User: The target is a probable chorismate pyruvate-lyase from Spartinivicinus.

Target sequence: MSALSIFETAQWQPHLNIPTPWHDWLTFTGSLSQRLQDTFQSLSVKLISQQWQPALLSEQKLLGIPKQQSAFVREVILCACQQPVIYARTVIPAFTGLLSCRPLLSLDTEPLGKLLFTHASSKRNPNFQYAHFSHEQLQTLPIPSTITHSTINQDCWGRQSVFIINQRQLAVSELFLPTIFSLQQLT

Starting minibinder: MEFTEEQEELVEAYYILRVVDMIKNGETVTEEEQKKFKKKIKKELKKALKNGNYEKFEDNQASKFTF

Predicted starting complex, target first:
């Protein structure tokens, strides 16, 4: 039995009261990896998994992925100063599989943005979704044993971005960890 | 060289990740640049298949992204 992804428990919302200091990081629209490098002069990436597998039910609904169709799923942990600071999950629907290659014909999967938009083939939806995660939910986060870290004993927030690349929607979900703030205090 | 369906899907996935990375960095993504990325990925895959270095191809592609 596969472990349940922490992102399956997420209640994504377009408007969420995100406290300081989390808000500044969660709403940042630039390159997070560049910001981490600039802030800490330290960035490494630990690949957790990268494979074709079923997307989460919420991701299937978000992206219009037919039930039982695989997606390309990539999960990484970003580390600053050898400590985990962001857990990221990227989900890309399959392009060419028999059932997965059919155009998504449900009107529910054709966002209003398509009607505006024969002029821009690739972009990020400018509106993030946000979610709160209790520290109890975070105890199952799949941090490899090769990464030394403290027990997470406070709540966290995450965000989800949707990209449209040549008519294919995909999602990037990012859980921010409190280590970012602990590390900033040491600088 | 003809790629299997799974290989074509993988090329598409890595191409998509490149475009996402450009968008995150505030770069404009033109149709010409998109064709270059896909062509380059296919070329690297063809080379890896001929040389028996498929695992190295996957490692190289996966290491390019911080998300």
């Amino acid at each position: 039995m596969s472990a349940l992804s922490i992102f399956e428990t997420a209640q994504w919302q377009p408007h969420l009261n995100i406290p300081t200091p989390w808000h500044d990081w969660l709403t940042f629209t630039g390159s997070l990896s560049q910001r981490l490098q600039d802030t800490f002069q330290s960035l490494s990436v630990k690949l957790i998994s990268q494979q074709w597998q079923p997307a989460l039910l919420s991701e299937q609904k978000l992206l219009g992925i037919p039930k039982q169709q695989s997606a390309f799923v990539r999960e990484v942990i970003l580390c600053a100063c050898q400590q985990p600071v962001i857990y990221a999950r990227t989900v890309i629907p399959a392009f060419t599989g028999l059932l997965s290659c059919r155009p998504l014909l449900s009107l529910d999967t054709e966002p209003l943005g398509k009607l505006l938009f024969t002029h821009a083939s690739s972009k990020r939806n400018p509106n993030f979704q946000y979610a709160h995660f209790s520290h109890e939910q975070l105890q199952t986060l799949p941090i490899p044993s090769t990464i030394t870290h403290s027990t997470i004993n406070q709540d966290c927030w995450g965000r989800q971005s949707v990209f449209i690349i040549n008519q294919r929607q995909l999602a990037v979900s990012e859980l921010f960890l409190p280590t970012i703030f602990s590390l900033q205090q040491l600088t | 060289m003809e790629f299997t369906e799974e290989q074509e899907e993988l090329v598409e996935a890595y191409y998509i990740l490149r475009v996402v990375d450009m968008i995150k960095n505030g770069e404009t993504v033109t149709e010409e640049e998109q064709k270059k990325f896909k062509k380059k990925i296919k070329k690297e895959l063809k080379k890896a298949l001929k040389n028996g270095n498929y695992e190295k191809f996957e490692d190289n592609q996966a290491s390019k992204f911080t998300f």

All structures and binding outcomes here are computed predictions, not laboratory measurements.

What does Q34R do in the binder's second helix?

Advisor: It is expected to hurt. The binder's Q34 hydrogen-bonds to the target's N166, whereas arginine loses that bond and only grazes the target's A120. The shorter amide probably fits this polar partner better. The starting design remains the baseline.

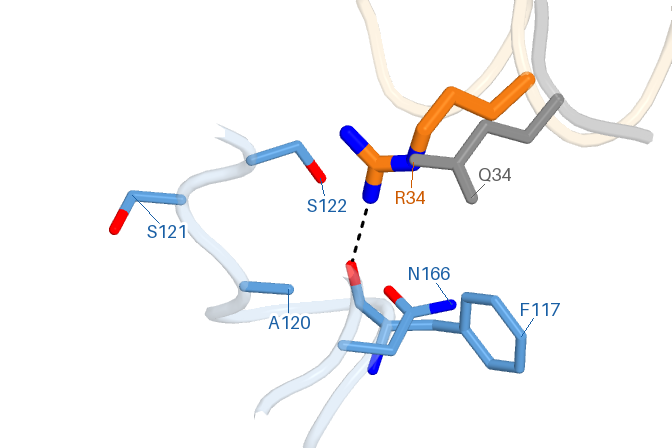
Q34R near the target's A120, S122 and N166, with the old side chain gray, the new one orange and target residues blue. These views use one predicted model apiece and draw its polar contacts as dashes; only those that persist from model to model count as bonds in the text.

User: What about N25Y, in the first helix?

Advisor: Predicted binding is much weaker, and the mutation is dropped. The binder's N25 hydrogen-bonds to S31 in a target loop. With tyrosine, the binder cannot be placed reliably, so the new contacts are unknown. The ring may be too bulky for this spot.

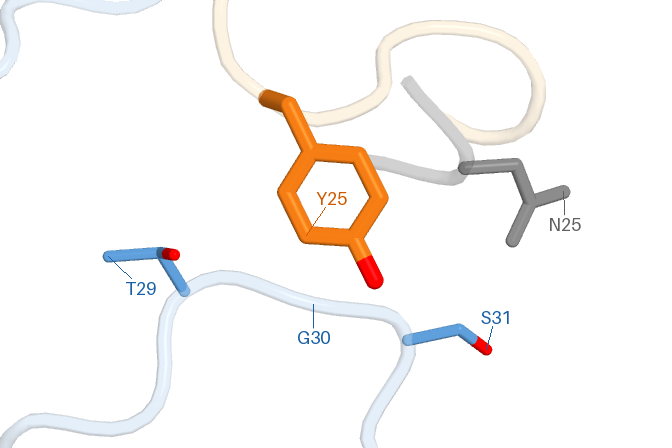
N25Y laid onto the earlier design's pose, beside the target's T29, G30 and S31.

User: How does F67E fare, at the binder's C-terminus?

Advisor: The predicted effect is strongly negative. Glutamate keeps the backbone hydrogen bond that F67 makes to the target's R74 and adds bonds to the backbone of the target's L32 and S33. However, it lies close to the target's E174, and repulsion between the acids may outweigh those gains. F67 stays.

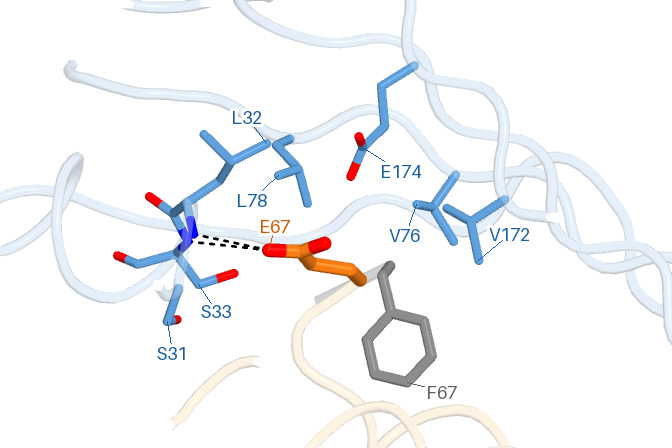
F67E among the target's L32, S33, V172 and E174.

User: And F67Q at the same position?

Advisor: This is expected to hurt too, though less. Glutamine's backbone bonds to the target's R74 and T90, and the residue rests against the target's V172. Its lack of charge may explain the milder penalty. As with glutamate, the binder's V20 loses the target's I165, and here the binder's Y14 also leaves the target's F72. The baseline is unchanged.

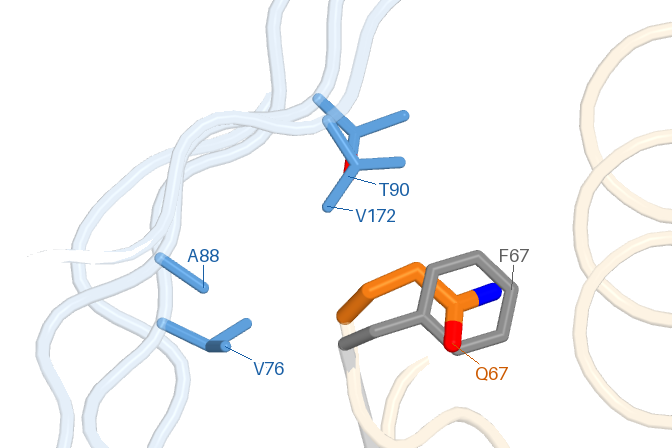
F67Q beside the target's V76, A88, T90 and V172.

User: What happens in a round with A13I/K24M/E58Q/A62N?

Advisor: Predicted binding is stronger, and this becomes the baseline. In the first helix, I13 keeps alanine's contacts with the target's W52 and F72 and also reaches I92. The binder's M24 gives up lysine's salt bridge to the target's E174, but adds V172 to its contact with F163.

In the third helix, Q58 brushes the target's Q50, where glutamate has no lasting contact. The binder's N62 hydrogen-bonds to the target's R74, replacing alanine's backbone bond. Fuller coverage of the hydrophobic strands is a plausible reason for the gain, but no single mutation can take the credit.

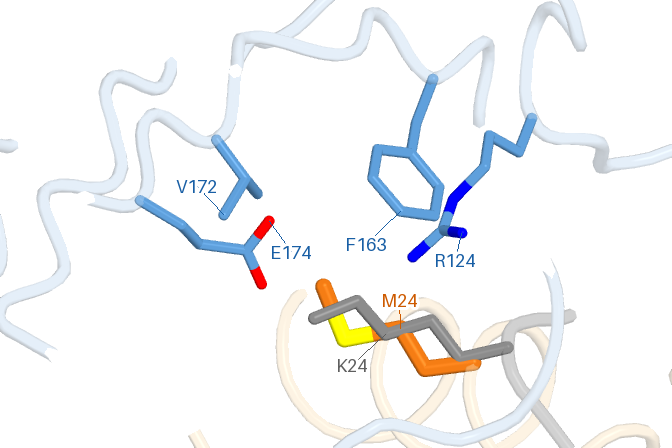
K24M with the target's R124, F163, V172 and E174.

User: What does N25A/Q58E/N62M/F67Y do to that baseline?

Advisor: It is expected to hurt badly and is set aside. The binder's A25 loses asparagine's hydrogen bonds to the target's S31 and S33, and E58 no longer reaches the target's Q50. The binder's M62 trades its bond to the target's R74 for contact with L47 and Q50. The binder's Y67 nestles among the target's L78, A88 and V172 and hydrogen-bonds to E174. The lost polar contacts may outweigh this packing, though the mutations cannot be judged separately.

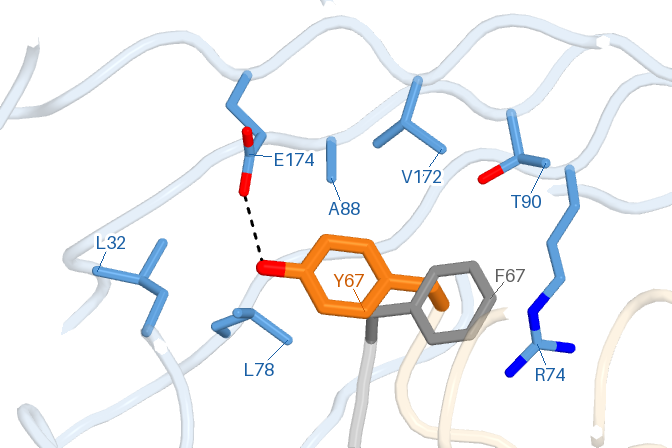
F67Y among the target's R74, L78, A88, T90, V172 and E174.

User: How about E8F/E12F/I23E/Q34N?

Advisor: Predicted binding falls sharply, so the baseline holds. The binder shifts, with F8 and F12 gaining hydrophobic contacts around the target's L98. The binder's I23 lies against the target's S122, K123 and F163, but glutamate only skims F163. The binder's N34 loses glutamine's bonds to the target's S122 and N166. The new rings apparently do not make up for these losses, although the cause is not isolated.

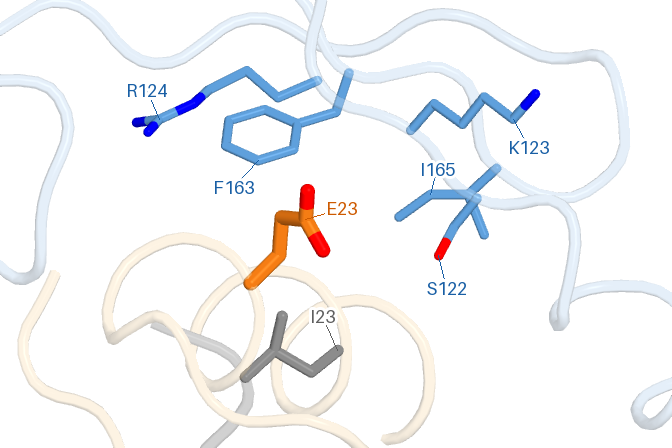
I23E near the target's S122, K123, F163 and I165.

User: What comes of I13V/L17V/Q58M/F67V?

Advisor: The predicted effect is large and negative, and none of these is kept. The binder's V13 and V17 both fall short of the target's I92, while V67 keeps its backbone bond to the target's R74 but loses T90. The binder's M58, like glutamine, merely brushes the target's Q50. Together, the smaller side chains probably leave the hydrophobic surface underfilled.

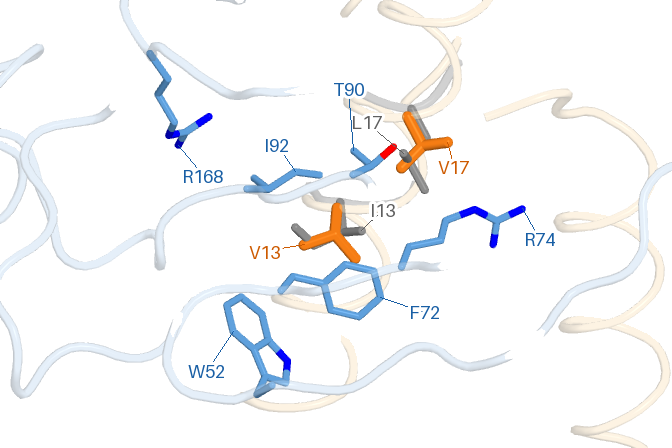
I13V and L17V facing the target's W52, F72, R74 and I92.

User: What about T66Y, in the binder's terminal loop?

Advisor: Predicted binding weakens, so T66 stays. Threonine both touches and hydrogen-bonds to the target's S33. Tyrosine spreads onto the target's L43, V45 and L78 but loses that bond, and the binder's neighbouring F67 moves off the target's T90. The small hydroxyl side chain may seat the tail better.

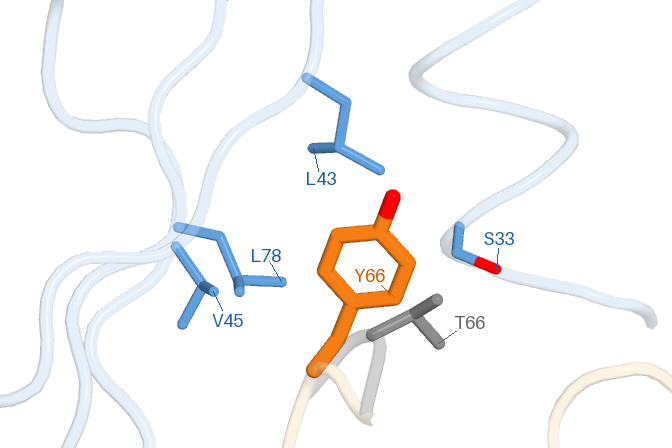
T66Y beside the target's S33, L43, V45 and L78.

User: How does E8S/E9L/I13E/E31L turn out?

Advisor: It is expected to hurt considerably and is discarded. The binder's E13 hydrogen-bonds to the target's Q50 and W52 but loses I92. The binder's L9 keeps the target's W52 and loses F95, L31 meets the target's T118, and position 8 still has no stable partner. The binder also shifts, breaking the bonds from its Y14 and Y15 to the target's Q50 and N166. A charge in the hydrophobic patch at position 13 is a likely contributor, but it is not tested alone.

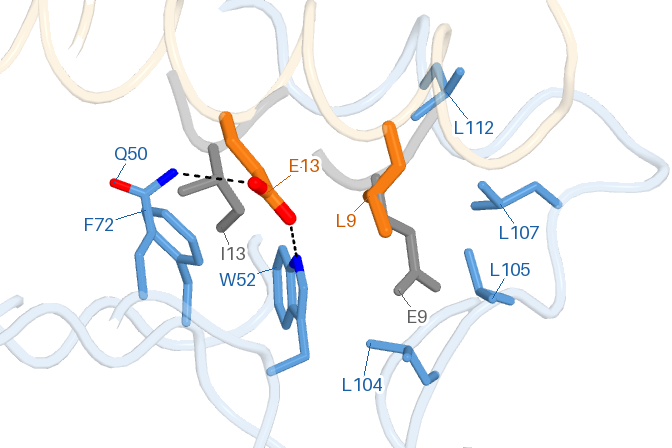
E9L and I13E near the target's Q50, W52 and F72.

User: And a round with E12V/I13Y/V20W/F67L?

Advisor: Predicted binding is far weaker, and the baseline stands. No dependable binding arrangement emerges, so there are no new contacts to compare. In the baseline, the binder's E12 touches the target's F95, and its F67 touches T90. Its I13 lies against the target's W52, F72 and I92, and its V20 against F163, I165 and L170. Large rings might overcrowd those two patches.

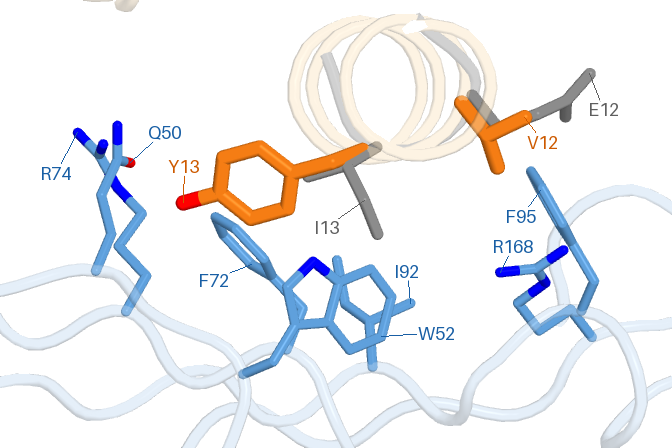
I13Y and E12V laid onto the earlier design's pose, near the target's W52, F72, I92 and F95.

User: What does E9A do, early in the first helix?

Advisor: Predicted binding is essentially unchanged, so it is not adopted. The binder's E9 rests against the target's W52 and F95, while alanine makes only faint contact with W52. This suggests that glutamate's contacts contribute little overall.

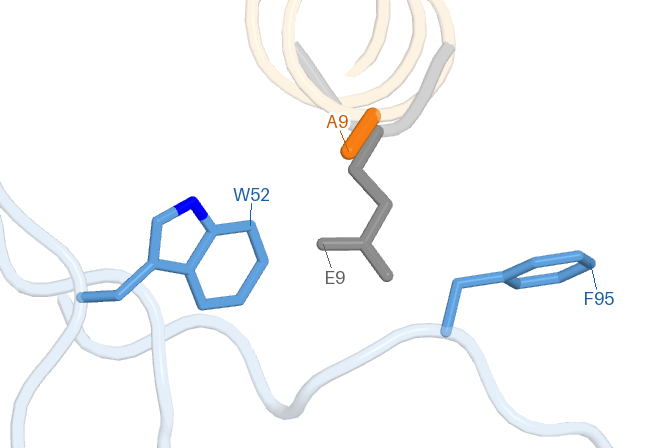
E9A beside the target's W52 and F95.

User: What about F67D?

Advisor: The predicted effect is strongly negative, and F67 is retained. Aspartate loses both the backbone bond to the target's R74 and the contact with T90, and just grazes L43. The binder's T66 also lets go of the target's S33. An acid here seems to unseat the tail, which agrees with the poor prediction for glutamate.

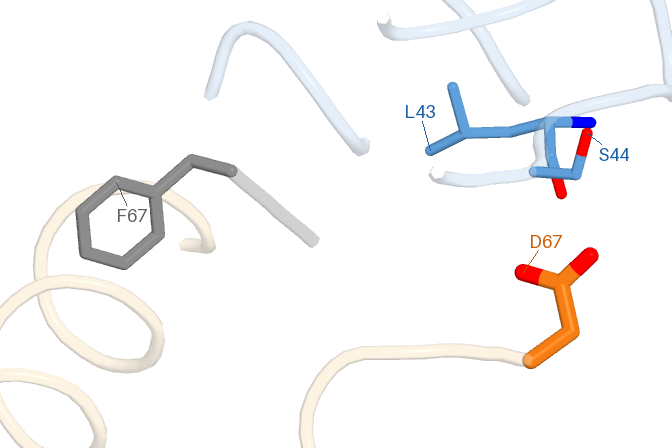
F67D near the target's L43 and S44, with the old binder laid onto the new pose.

User: And E9D?

Advisor: It is expected to help, and it joins the baseline. The shorter acid keeps glutamate's contact with the target's F95 and gives up W52. No new interaction appears, so the contacts do not explain the gain.

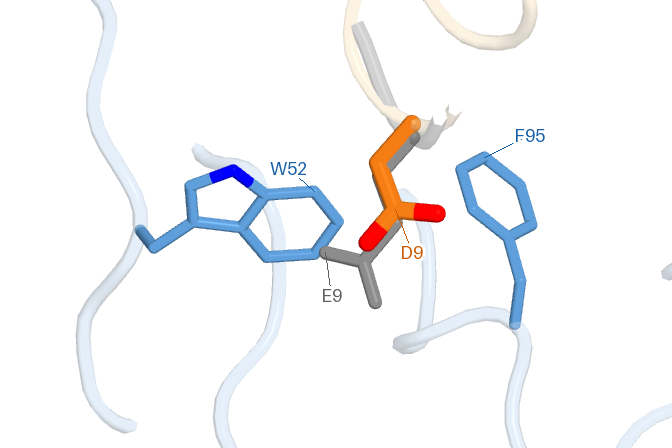
E9D beside the target's W52 and F95.

User: What does V20L do?

Advisor: Predicted binding is weaker, so V20 stays. Leucine keeps valine's contacts with the target's F163, I165 and L170 and also reaches V172, but the binder's M24 then loses V172. The larger side chain may simply crowd its neighbour out.

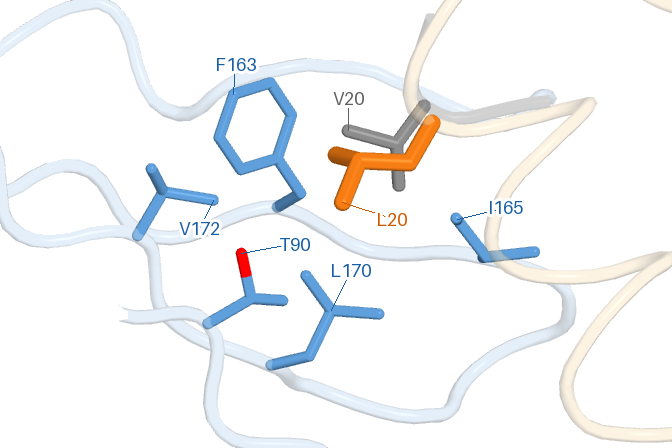
V20L among the target's F163, I165, L170 and V172.

User: Which design is best overall, and what does this target want from a binder?

Advisor: The best carries E9D/A13I/K24M/E58Q/A62N. Its predicted binding is much stronger than the starting design's, and its interface is modelled with confidence.

Final sequence: MEFTEEQEDLVEIYYILRVVDMIMNGETVTEEEQKKFKKKIKKELKKALKNGNYEKFQDNQNSKFTF

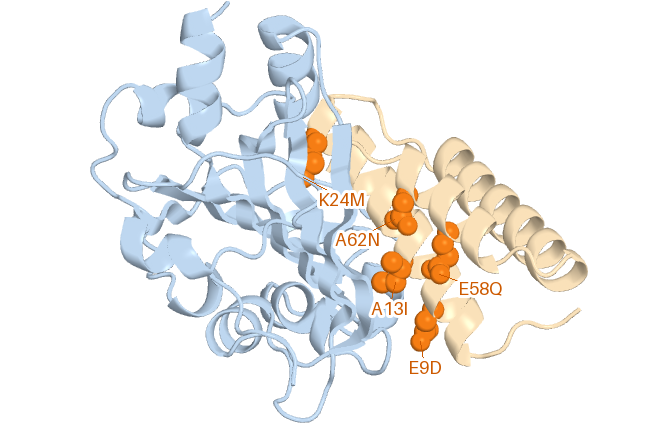
The final complex, with the target pale blue, the binder pale orange and the side chains that differ from the start as orange spheres.

The predictions favor a first helix that covers the target's hydrophobic strands with well-sized aliphatic side chains. The binder's I13, I16 and L17 surround the target's I92, with I13 also covering W52 and F72. Further along, the binder's V19, V20, I23 and M24 cover the patch around the target's F163 and I165. Valine is preferred to leucine at binder position 20, while support for I13 and M24 comes only from combined mutations. At position 9, aspartate is preferred to glutamate.

Around this core, the favored design keeps neutral hydrogen-bonding side chains. Binder Y14 pairs with target Q50, binder Y15 and Q34 with target N166, binder N25 with target S31 and S33, binder N62 with target R74, and binder T66 with target S33. The tail does best ending in phenylalanine, against the target's T90 and with its backbone bonded to R74.

The predictions argue against acids or glutamine at binder position 67, tyrosine at 25 or 66, and arginine at 34. Less certainly, they disfavor charging, shrinking or greatly enlarging the core residues. Extra contacts often fail to improve predicted binding when they come at the cost of existing ones.